An antibody Fv against dihydrodipicolinate reductase

We start with an antibody Fv that rests loops from both chains against dihydrodipicolinate reductase from a Rhodobiaceae bacterium. Every structure and binding outcome here is computed, not measured.

The target: MKRLSFLVLAIFALGFTGSAHAQGGSGPAIDVAGKYDVEGENSDGTTYSGTAEIIMTGRGTCTIRWVFGDENAEGICMVRGRIFTSAYWLKGAVGLASYDIRDDGSMHGLWTLSDDDEPGTETLTLSK

The starting design: VH: EVQLLESGGGLVQPGGSLRLSCAASGFTNPFAGMSWVRQAPGKGLEWVSAIAGIRDVTYYADSVKGRFTISRDNSKNTLYLQMNSLRAEDTAVYYCAKKKRRIFYWGQGTLVTVSS VL: DIQMTQSPSSLSASVGDRVTITCRASQSFYSSINWYQQKPGKAPKLLIYATSKLQSGVPSRFSGSGSGTDFTLTISSLQPEDFATYYCQQSDVGAVLTFGQGTKVEIK

Co-folded model of the target and the binder:
């Protein structure tokens, strides 16, 4: 079940009557807060796993912290539509990540670091 | 087709200074991490210093902090190591290394000899 | 600071022997290890990257394995050209390199 589905239905019920509102009004962002299991692949083909926690900080904005064994990454993030993006810091490198938010609440995307020349991949799955 | 060529090694007195250079070619990311690694005669590989990212964040081994300065000119793909207050223990072959696809590629090295 | 400890520091072996070199990291990471071969007067040569992947042109008698803090380089049947010093190096994000102290493989 998508949280956006409830909000989209409410928006439609409230009066799409052919006004400029139809130009993609500002509905609530998908709430991605929670704890996630992380599975990913580095640009060299090695795999990694860990956890992440996302805490909403405002309308469609958040913080995220990853833990991979004794390593940590942290950053800020933003949700727009079904796109989750993050800027993060990891051991002296600045990174960007962009994920598609799927219907089951999982997120799959690409990430890069400022000192890397090929992206990695990563999936975030809500922890049970 | 990546290449790294170190230069600037030589004989220097204790307490002296030397500046190493490394010309890199065939790399696509000018901000990729670069390192200096040294090897003293008959000894193992020792990491010395690194520089990485858009902000050129620098890192130093404890053995060289305060004496060595890493820098680079990303527009020329050239790495530098300014070595001051040199000691006999700094005698080594100095290698330049640059990251591509998470693999570090190495030059052939340049010899620094610190001797009276 | 991260340390990589190789074992043994040296070994003697005959042509045809199976050789195993171990490398232990001081901390648990989701990291990978590279392995290098070095002969006297030469720059180190990459053999294994990403813990277990053979670099192009490296003979299949070389293999790497491990995870967490414990990693292994294996030479299944030692050849005359394999007498050299071997180094593990932790592959991590950033540009700081951490090397093991080396393992010298000598002819028995």
């Amino acid at each position: 079940m998508k949280r956006l589905s409830f909000l989209v239905l409410a928006i439609f019920a409230l009066g799409f009557t052919g006004s400029a509102h139809a130009q993609g009004g500002s509905g609530p962002a998908i709430d991605v807060a929670g704890k996630y299991d992380v599975e990913g692949e580095n640009s060299d083909g090695t795999t990694y796993s860990g956890t992440a926690e996302i805490i909403m900080t405002g309308r469609g904005t958040c913080t995220i912290r990853w833990v991979f064994g004794d390593e940590n990454a942290e950053g800020i993030c933003m949700v727009r539509g079904r796109i989750f993006t993050s800027a993060y810091w990891l051991k002296g490198a600045v990174g960007l990540a962009s994920y598609d938010i799927r219907d089951d609440g999982s997120m799959h995307g690409l990430w890069t670091l400022s000192d890397d020349d090929e992206p990695g991949t990563e999936t975030l799955t809500l922890s049970k | 087709e990546v290449q790294l060529l170190e230069s600037g090694g030589g004989l220097v007195q204790p307490g002296g200074s030397l500046r190493l250079s490394c010309a890199a070619s065939g790399f696509t990311n000018p901000f990729a991490g670069m390192s200096w690694v040294r090897q003293a005669p008959g000894k193992g590989l020792e990491w010395v210093s690194a520089i990485a990212g858009i902000r050129d964040v620098t890192y130093y081994a404890d053995s060289v902090k305060g004496r060595f300065t890493i820098s680079r000119d990303n527009s020329k793909n050239t790495l530098y190591l300014q070595m001051n207050s040199l000691r006999a223990e700094d005698t080594a072959v100095y290698y330049c290394a640059k990251k591509k696809r998470r693999i570090f590629y190495w030059g052939q090295g340049t010899l620094v000899t610190v001797s009276s | 600071d991260i340390q990589m400890t190789q074992s043994p520091s040296s070994l003697s072996a005959s042509v045809g022997d199976r050789v195993t070199i171990t490398c232990r990291a001081s901390q648990s990471f989701y990291s990978s290890i590279n392995w290098y071969q070095q002969k006297p007067g030469k720059a180190p040569k990459l053999l294994i990257y990403a813990t277990s992947k053979l670099q192009s042109g490296v003979p299949s008698r070389f293999s790497g394995s491990g995870s967490g803090t414990d990693f292994t380089l294996t030479i299944s049947s030692l050849q005359p050209e394999d007498f050299a010093t071997y180094y593990c190096q932790q592959s991590d994000v950033g540009a700081v390199l951490t090397f093991g102290q080396g393992t010298k493989v000598e002819i028995k």

H: and L: mark the binder's heavy and light chains, each numbered sequentially, and unprefixed residues are the target's. Basic residues of CDR-H3 face an acidic loop running from D115 to E118, while the light chain lies against F68, E71, L90 and K91.

Our first mutant combines H:N29F and H:F31I in CDR-H1. The asparagine hydrogen-bonds to the backbone of S114 and D116, and the phenylalanine grazes S114 and D115. The prediction flags a large affinity loss. No reliable pose emerges. Losing the hydrogen bonds could be responsible, but we cannot separate the two substitutions.

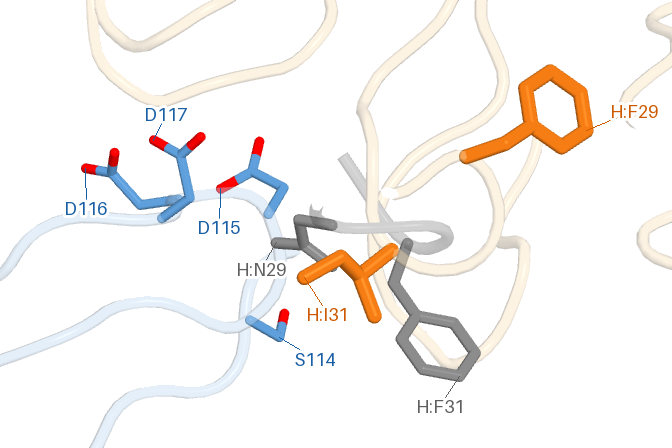
H:N29F and H:F31I on the earlier pose near S114 to D117, with old side chains gray, new ones orange and target residues blue. Only one of the repeated predictions is pictured each time, with dashes for its possible hydrogen bonds; a bond that most other predictions lack is treated as absent in the text.

Next is H:Y59R in CDR-H2, where tyrosine brushes K91 and G92. Compared with the starting design, its predicted binding is far better, and we carry it forward. Arginine hydrogen-bonds to the K91 backbone and the pose shifts: H:K99 gains a salt bridge to D116, while H:R102 trades D116 for D44 and loses its hydrogen bond to N42. A long, positive hydrogen-bond donor plausibly suits this largely acidic site.

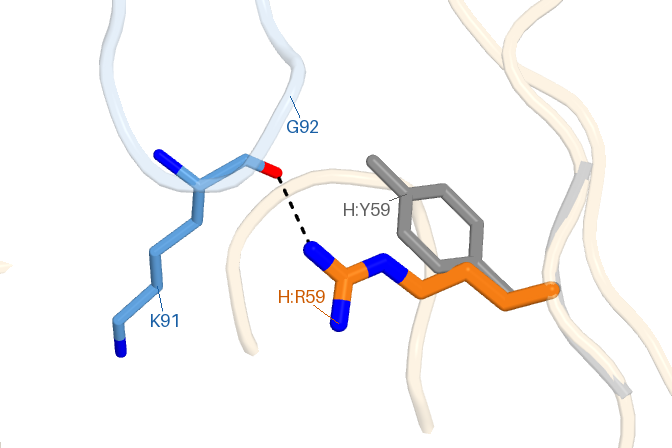
H:Y59R beside K91 and G92, with the old binder laid onto the new pose.

Now take H:R102K, L:Q27Y and L:F29L together. The arginine contacts N42 and pairs with D44, the glutamine skims E71, and the phenylalanine nestles against Y48, F68 and L90. Introducing them sharply decreases predicted affinity. Lysine keeps D44 but loses N42, leucine no longer reaches L90, and tyrosine makes only glancing contacts. Shorter reach at either of the first two may be the cost.

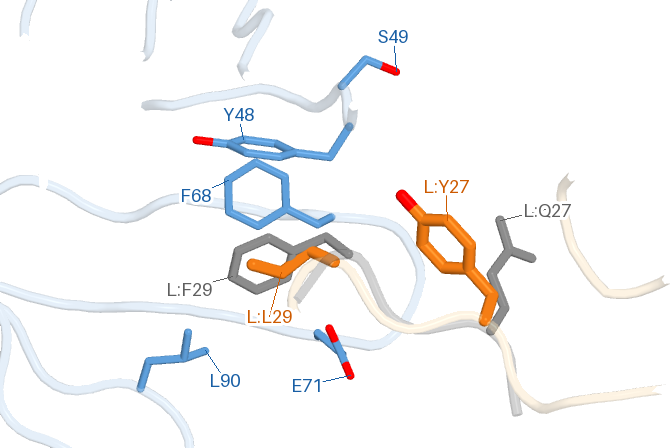
L:F29L and L:Q27Y with Y48, S49, F68, E71 and L90.

H:K99H replaces the CDR-H3 lysine that forms salt bridges with D115 and D116. In this binder, it is expected to reduce binding greatly. The complex has no dependable pose. Histidine is shorter and mostly neutral, so it probably cannot satisfy those carboxylates.

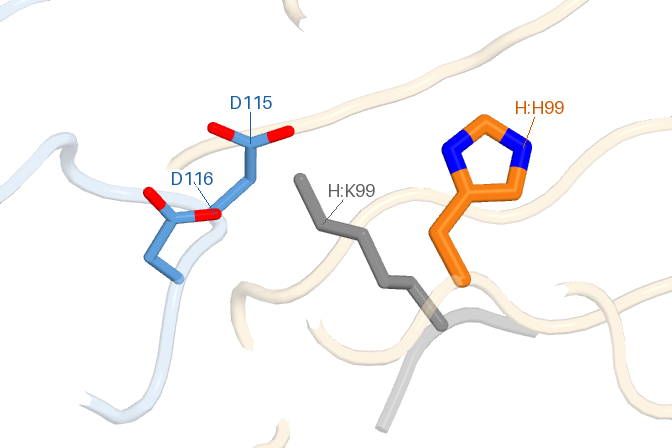
H:K99H on the earlier pose, beside D115 and D116.

L:F29H changes the CDR-L1 ring lying against Y48, F68 and L90, at a position whose backbone bonds to N42 and E71. For this mutant, the modelled interface binds far worse. Histidine retains only a contact with E71, and neighbouring L:Y30 loses W111. A smaller, polar ring seems a poor match for this hydrophobic patch.

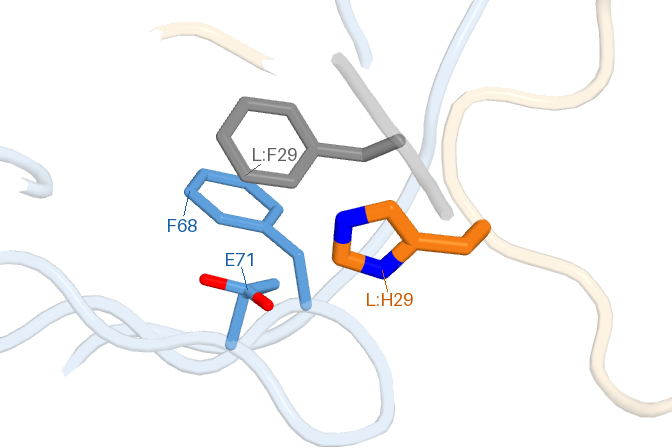
L:F29H near F68 and E71, with the old binder laid onto the new pose.

Then come H:I54P in CDR-H2 and L:T51I in CDR-L2. The isoleucine just reaches S114, and the threonine has no lasting target contact. The prediction flags an affinity gain, and both stay. The new residues touch S114 and T46 only lightly, but H:R102 recovers its bonds to N42 and D116, and the L:G94 backbone bonds to D115. Proline may steady its loop, though the local contacts explain little.

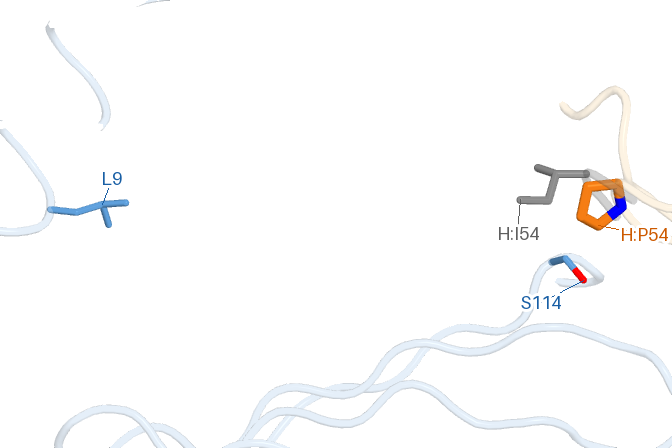
H:I54P with target residues L9 and S114.

The next mutant carries H:K100R, L:K53L and the reversion L:I51T. Beforehand, H:K100 grazes D117, L:I51 grazes T46, and L:K53 hydrogen-bonds to the D44 backbone. Against the best design so far, its computed binding is much worse. Arginine adds no new contact, threonine leaves T46, and leucine cannot make the hydrogen bond. H:R102 also loses its bond to N42. Removing a positive donor beside D44 is a likely contributor.

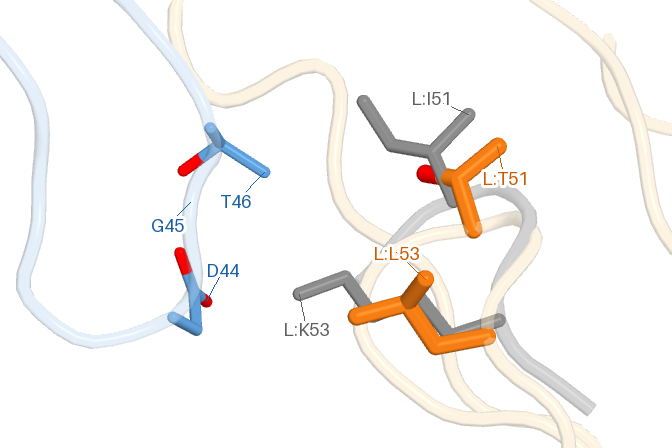
L:K53L and L:I51T near D44, G45 and T46.

Consider H:R101P with L:V93I. The arginine forms a salt bridge with E118 and a backbone hydrogen bond with D117, while the CDR-L3 valine rests on L90 and K91. Introducing the pair lowers predicted affinity. Isoleucine adds L113, but proline, lacking both charge and a backbone NH, merely leans on D117. The lost polar bonds probably outweigh the extra packing.

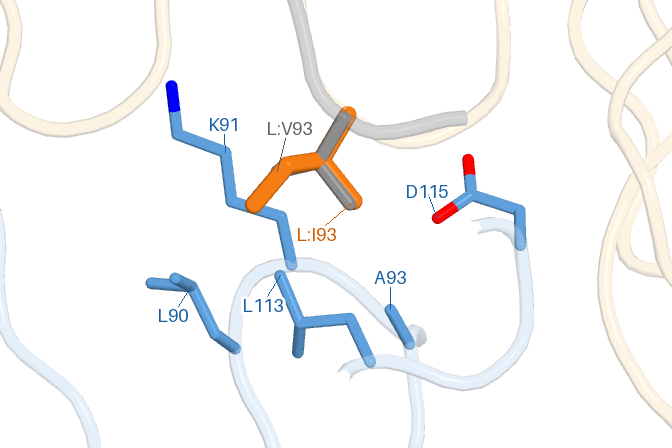
L:V93I among L90, K91, A93, L113 and D115.

L:F29V and L:S32G both sit in CDR-L1, where the phenylalanine covers Y48, F68, E71 and L90 and the serine skims D44 and T46. In this binder, they are predicted to weaken binding severely. Valine holds no stable contact, and glycine only brushes T46. Valine is probably too short for the patch, although glycine could also loosen the loop.

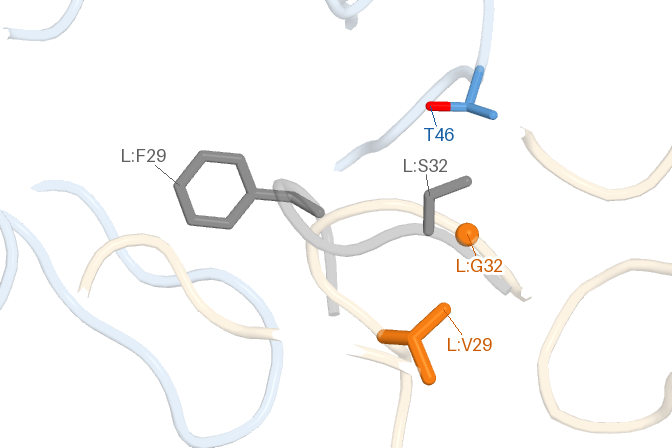
L:F29V and L:S32G with T46, the old binder laid onto the new pose.

H:R101K changes only the CDR-H3 arginine that engages D117 and E118. For this mutant, the modelled interface binds about the same, and we keep arginine. Lysine reproduces the backbone hydrogen bond, the packing and the salt bridge. Apparently either long, positive side chain will do.

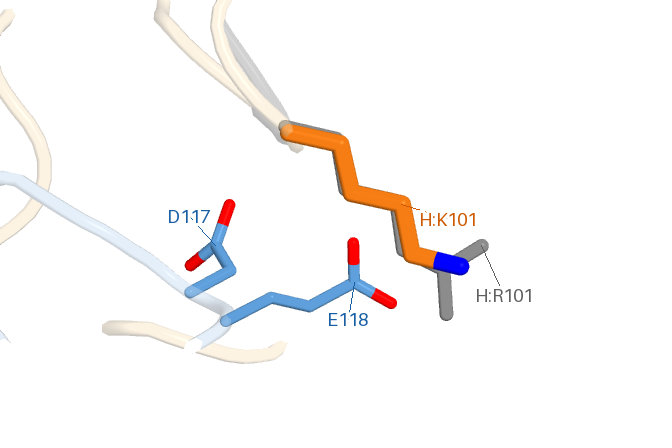
H:R101K beside D117 and E118.

Now we see H:N29F alone. The asparagine currently hydrogen-bonds to D117 and to the backbone of S114 and D116. The prediction flags a steep affinity loss. Phenylalanine finds no regular partner, the pose shifts, and H:R101 and H:R102 lose bonds to D117, N42 and D116. This substitution is damaging by itself, presumably because a bulky ring cannot replace the amide's hydrogen bonds.

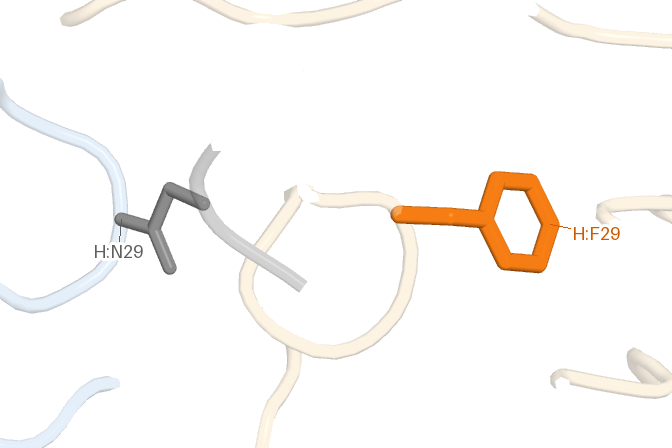
H:N29F, with the old binder laid onto the new pose and no target residue close enough to draw.

H:F31Y, H:G33L and L:S28D alter three lightly engaged residues: H:F31 near S114 and D115, H:G33 near D115, and L:S28 near E71. Compared with the best design so far, predicted binding is far worse. No trustworthy pose is found. Leucine might crowd D115, or aspartate might repel E71, but neither is tested alone.

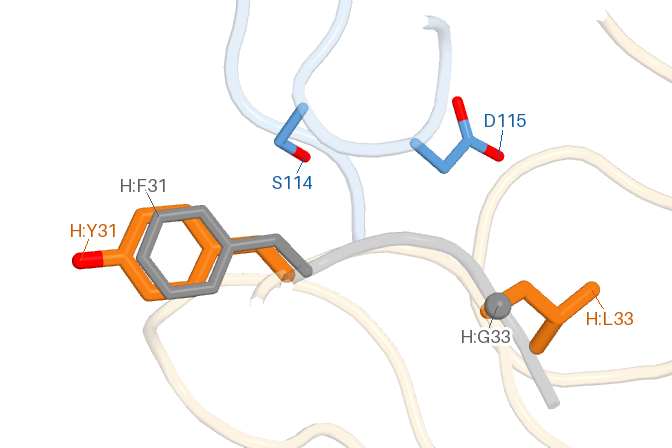
H:F31Y and H:G33L near S114 and D115.

Next we combine H:R59Y, H:R102M and L:V93A. H:R59 bonds to the K91 backbone, H:R102 bonds to N42, D44 and D116, and L:V93 contacts L90 and K91. Introducing these decreases expected affinity. Tyrosine bonds to the G92 backbone instead, methionine keeps its neighbours without polar bonds, and alanine holds only L90. Giving up two positive charges at an acidic site is a plausible cause.

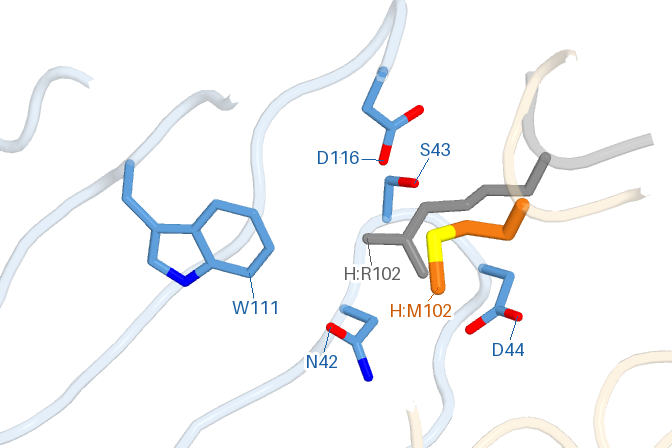
H:R102M with N42, S43, D44, W111 and D116.

H:R55P, L:F29W and L:G94V span CDR-H2, CDR-L1 and CDR-L3. The arginine has no persistent contact, the phenylalanine sits on Y48, F68, E71 and L90, and the glycine backbone bonds to D115. In this binder, the trio is predicted to boost binding, and we keep all three. Tryptophan preserves the old contacts and adds W111, proline meets the target's V94, and valine meets A93 in place of D115. Broader hydrophobic contact probably helps, though no one substitution can take the credit.

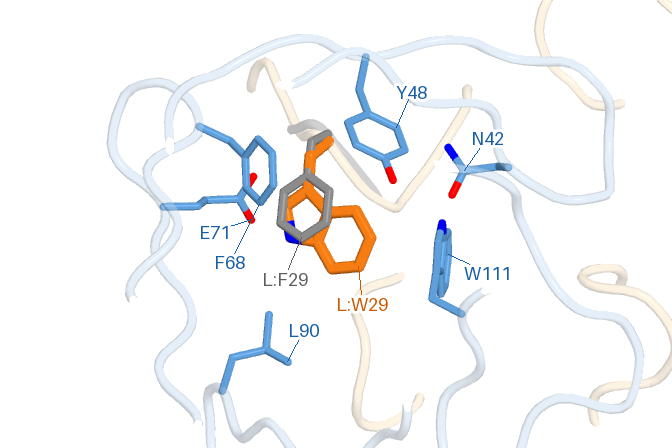
L:F29W among N42, Y48, F68, E71, L90 and W111.

Now take H:F31Y, H:R102G and L:W29A. The phenylalanine grazes D115, the arginine lies along N42 and S43 and pairs with D44, and the tryptophan spans the patch from Y48 to W111. For this mutant, the modelled interface binds much worse. Tyrosine remains peripheral, glycine offers only a backbone bond to D116, and alanine loses hold of the target. Removing both the salt bridge and the large ring likely explains the drop.

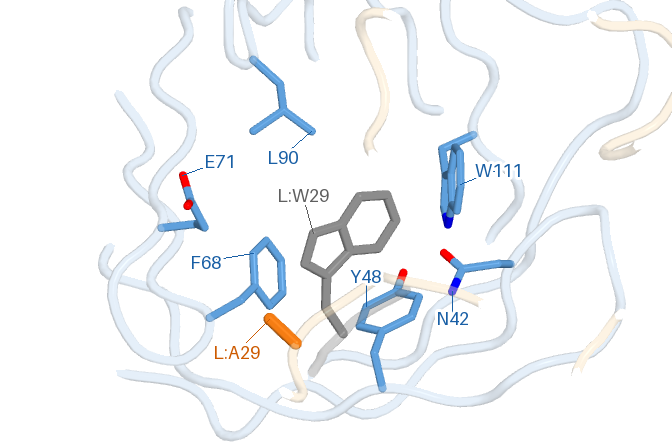
L:W29A with N42, Y48, F68, E71, L90 and W111.

The best design overall carries H:I54P, H:R55P, H:Y59R, L:F29W, L:T51I and L:G94V. It is predicted to bind far better than the start, with a confidently modelled interface.

Its sequence: VH: EVQLLESGGGLVQPGGSLRLSCAASGFTNPFAGMSWVRQAPGKGLEWVSAIAGPPDVTRYADSVKGRFTISRDNSKNTLYLQMNSLRAEDTAVYYCAKKKRRIFYWGQGTLVTVSS VL: DIQMTQSPSSLSASVGDRVTITCRASQSWYSSINWYQQKPGKAPKLLIYAISKLQSGVPSRFSGSGSGTDFTLTISSLQPEDFATYYCQQSDVVAVLTFGQGTKVEIK

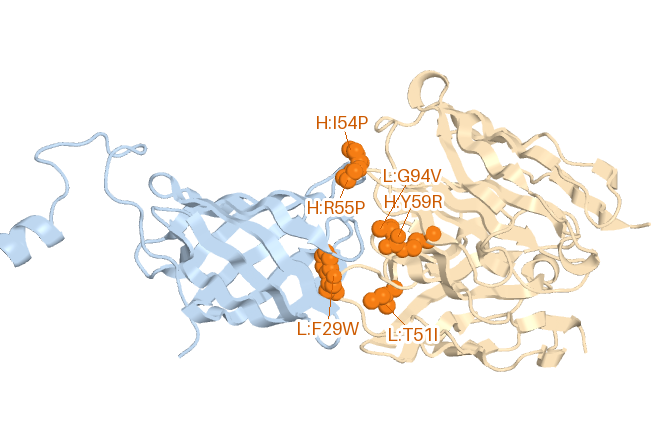
The final complex, with the target pale blue, the binder pale orange and side chains that differ from the start as orange spheres.

So what does this target want? The predictions favor a large hydrophobic aromatic at L:29, phenylalanine or tryptophan, over Y48, F68 and L90, with tryptophan also reaching W111. Around the acidic loop, they favor asparagine at H:29 for hydrogen bonds, lysine at H:99 for D115 and D116, and arginine or lysine at H:101 for E118. Arginine at H:59 is favored for the K91 backbone.

With less certainty, because these were changed only in groups, they favor arginine at H:102 and lysine at L:53 beside D44, prolines at H:54 and H:55, and aliphatic side chains at L:51, L:93 and L:94. They argue against a small or polar residue at L:29, a bulky hydrophobic ring at H:29, and removing the positive charges that face the target's carboxylates.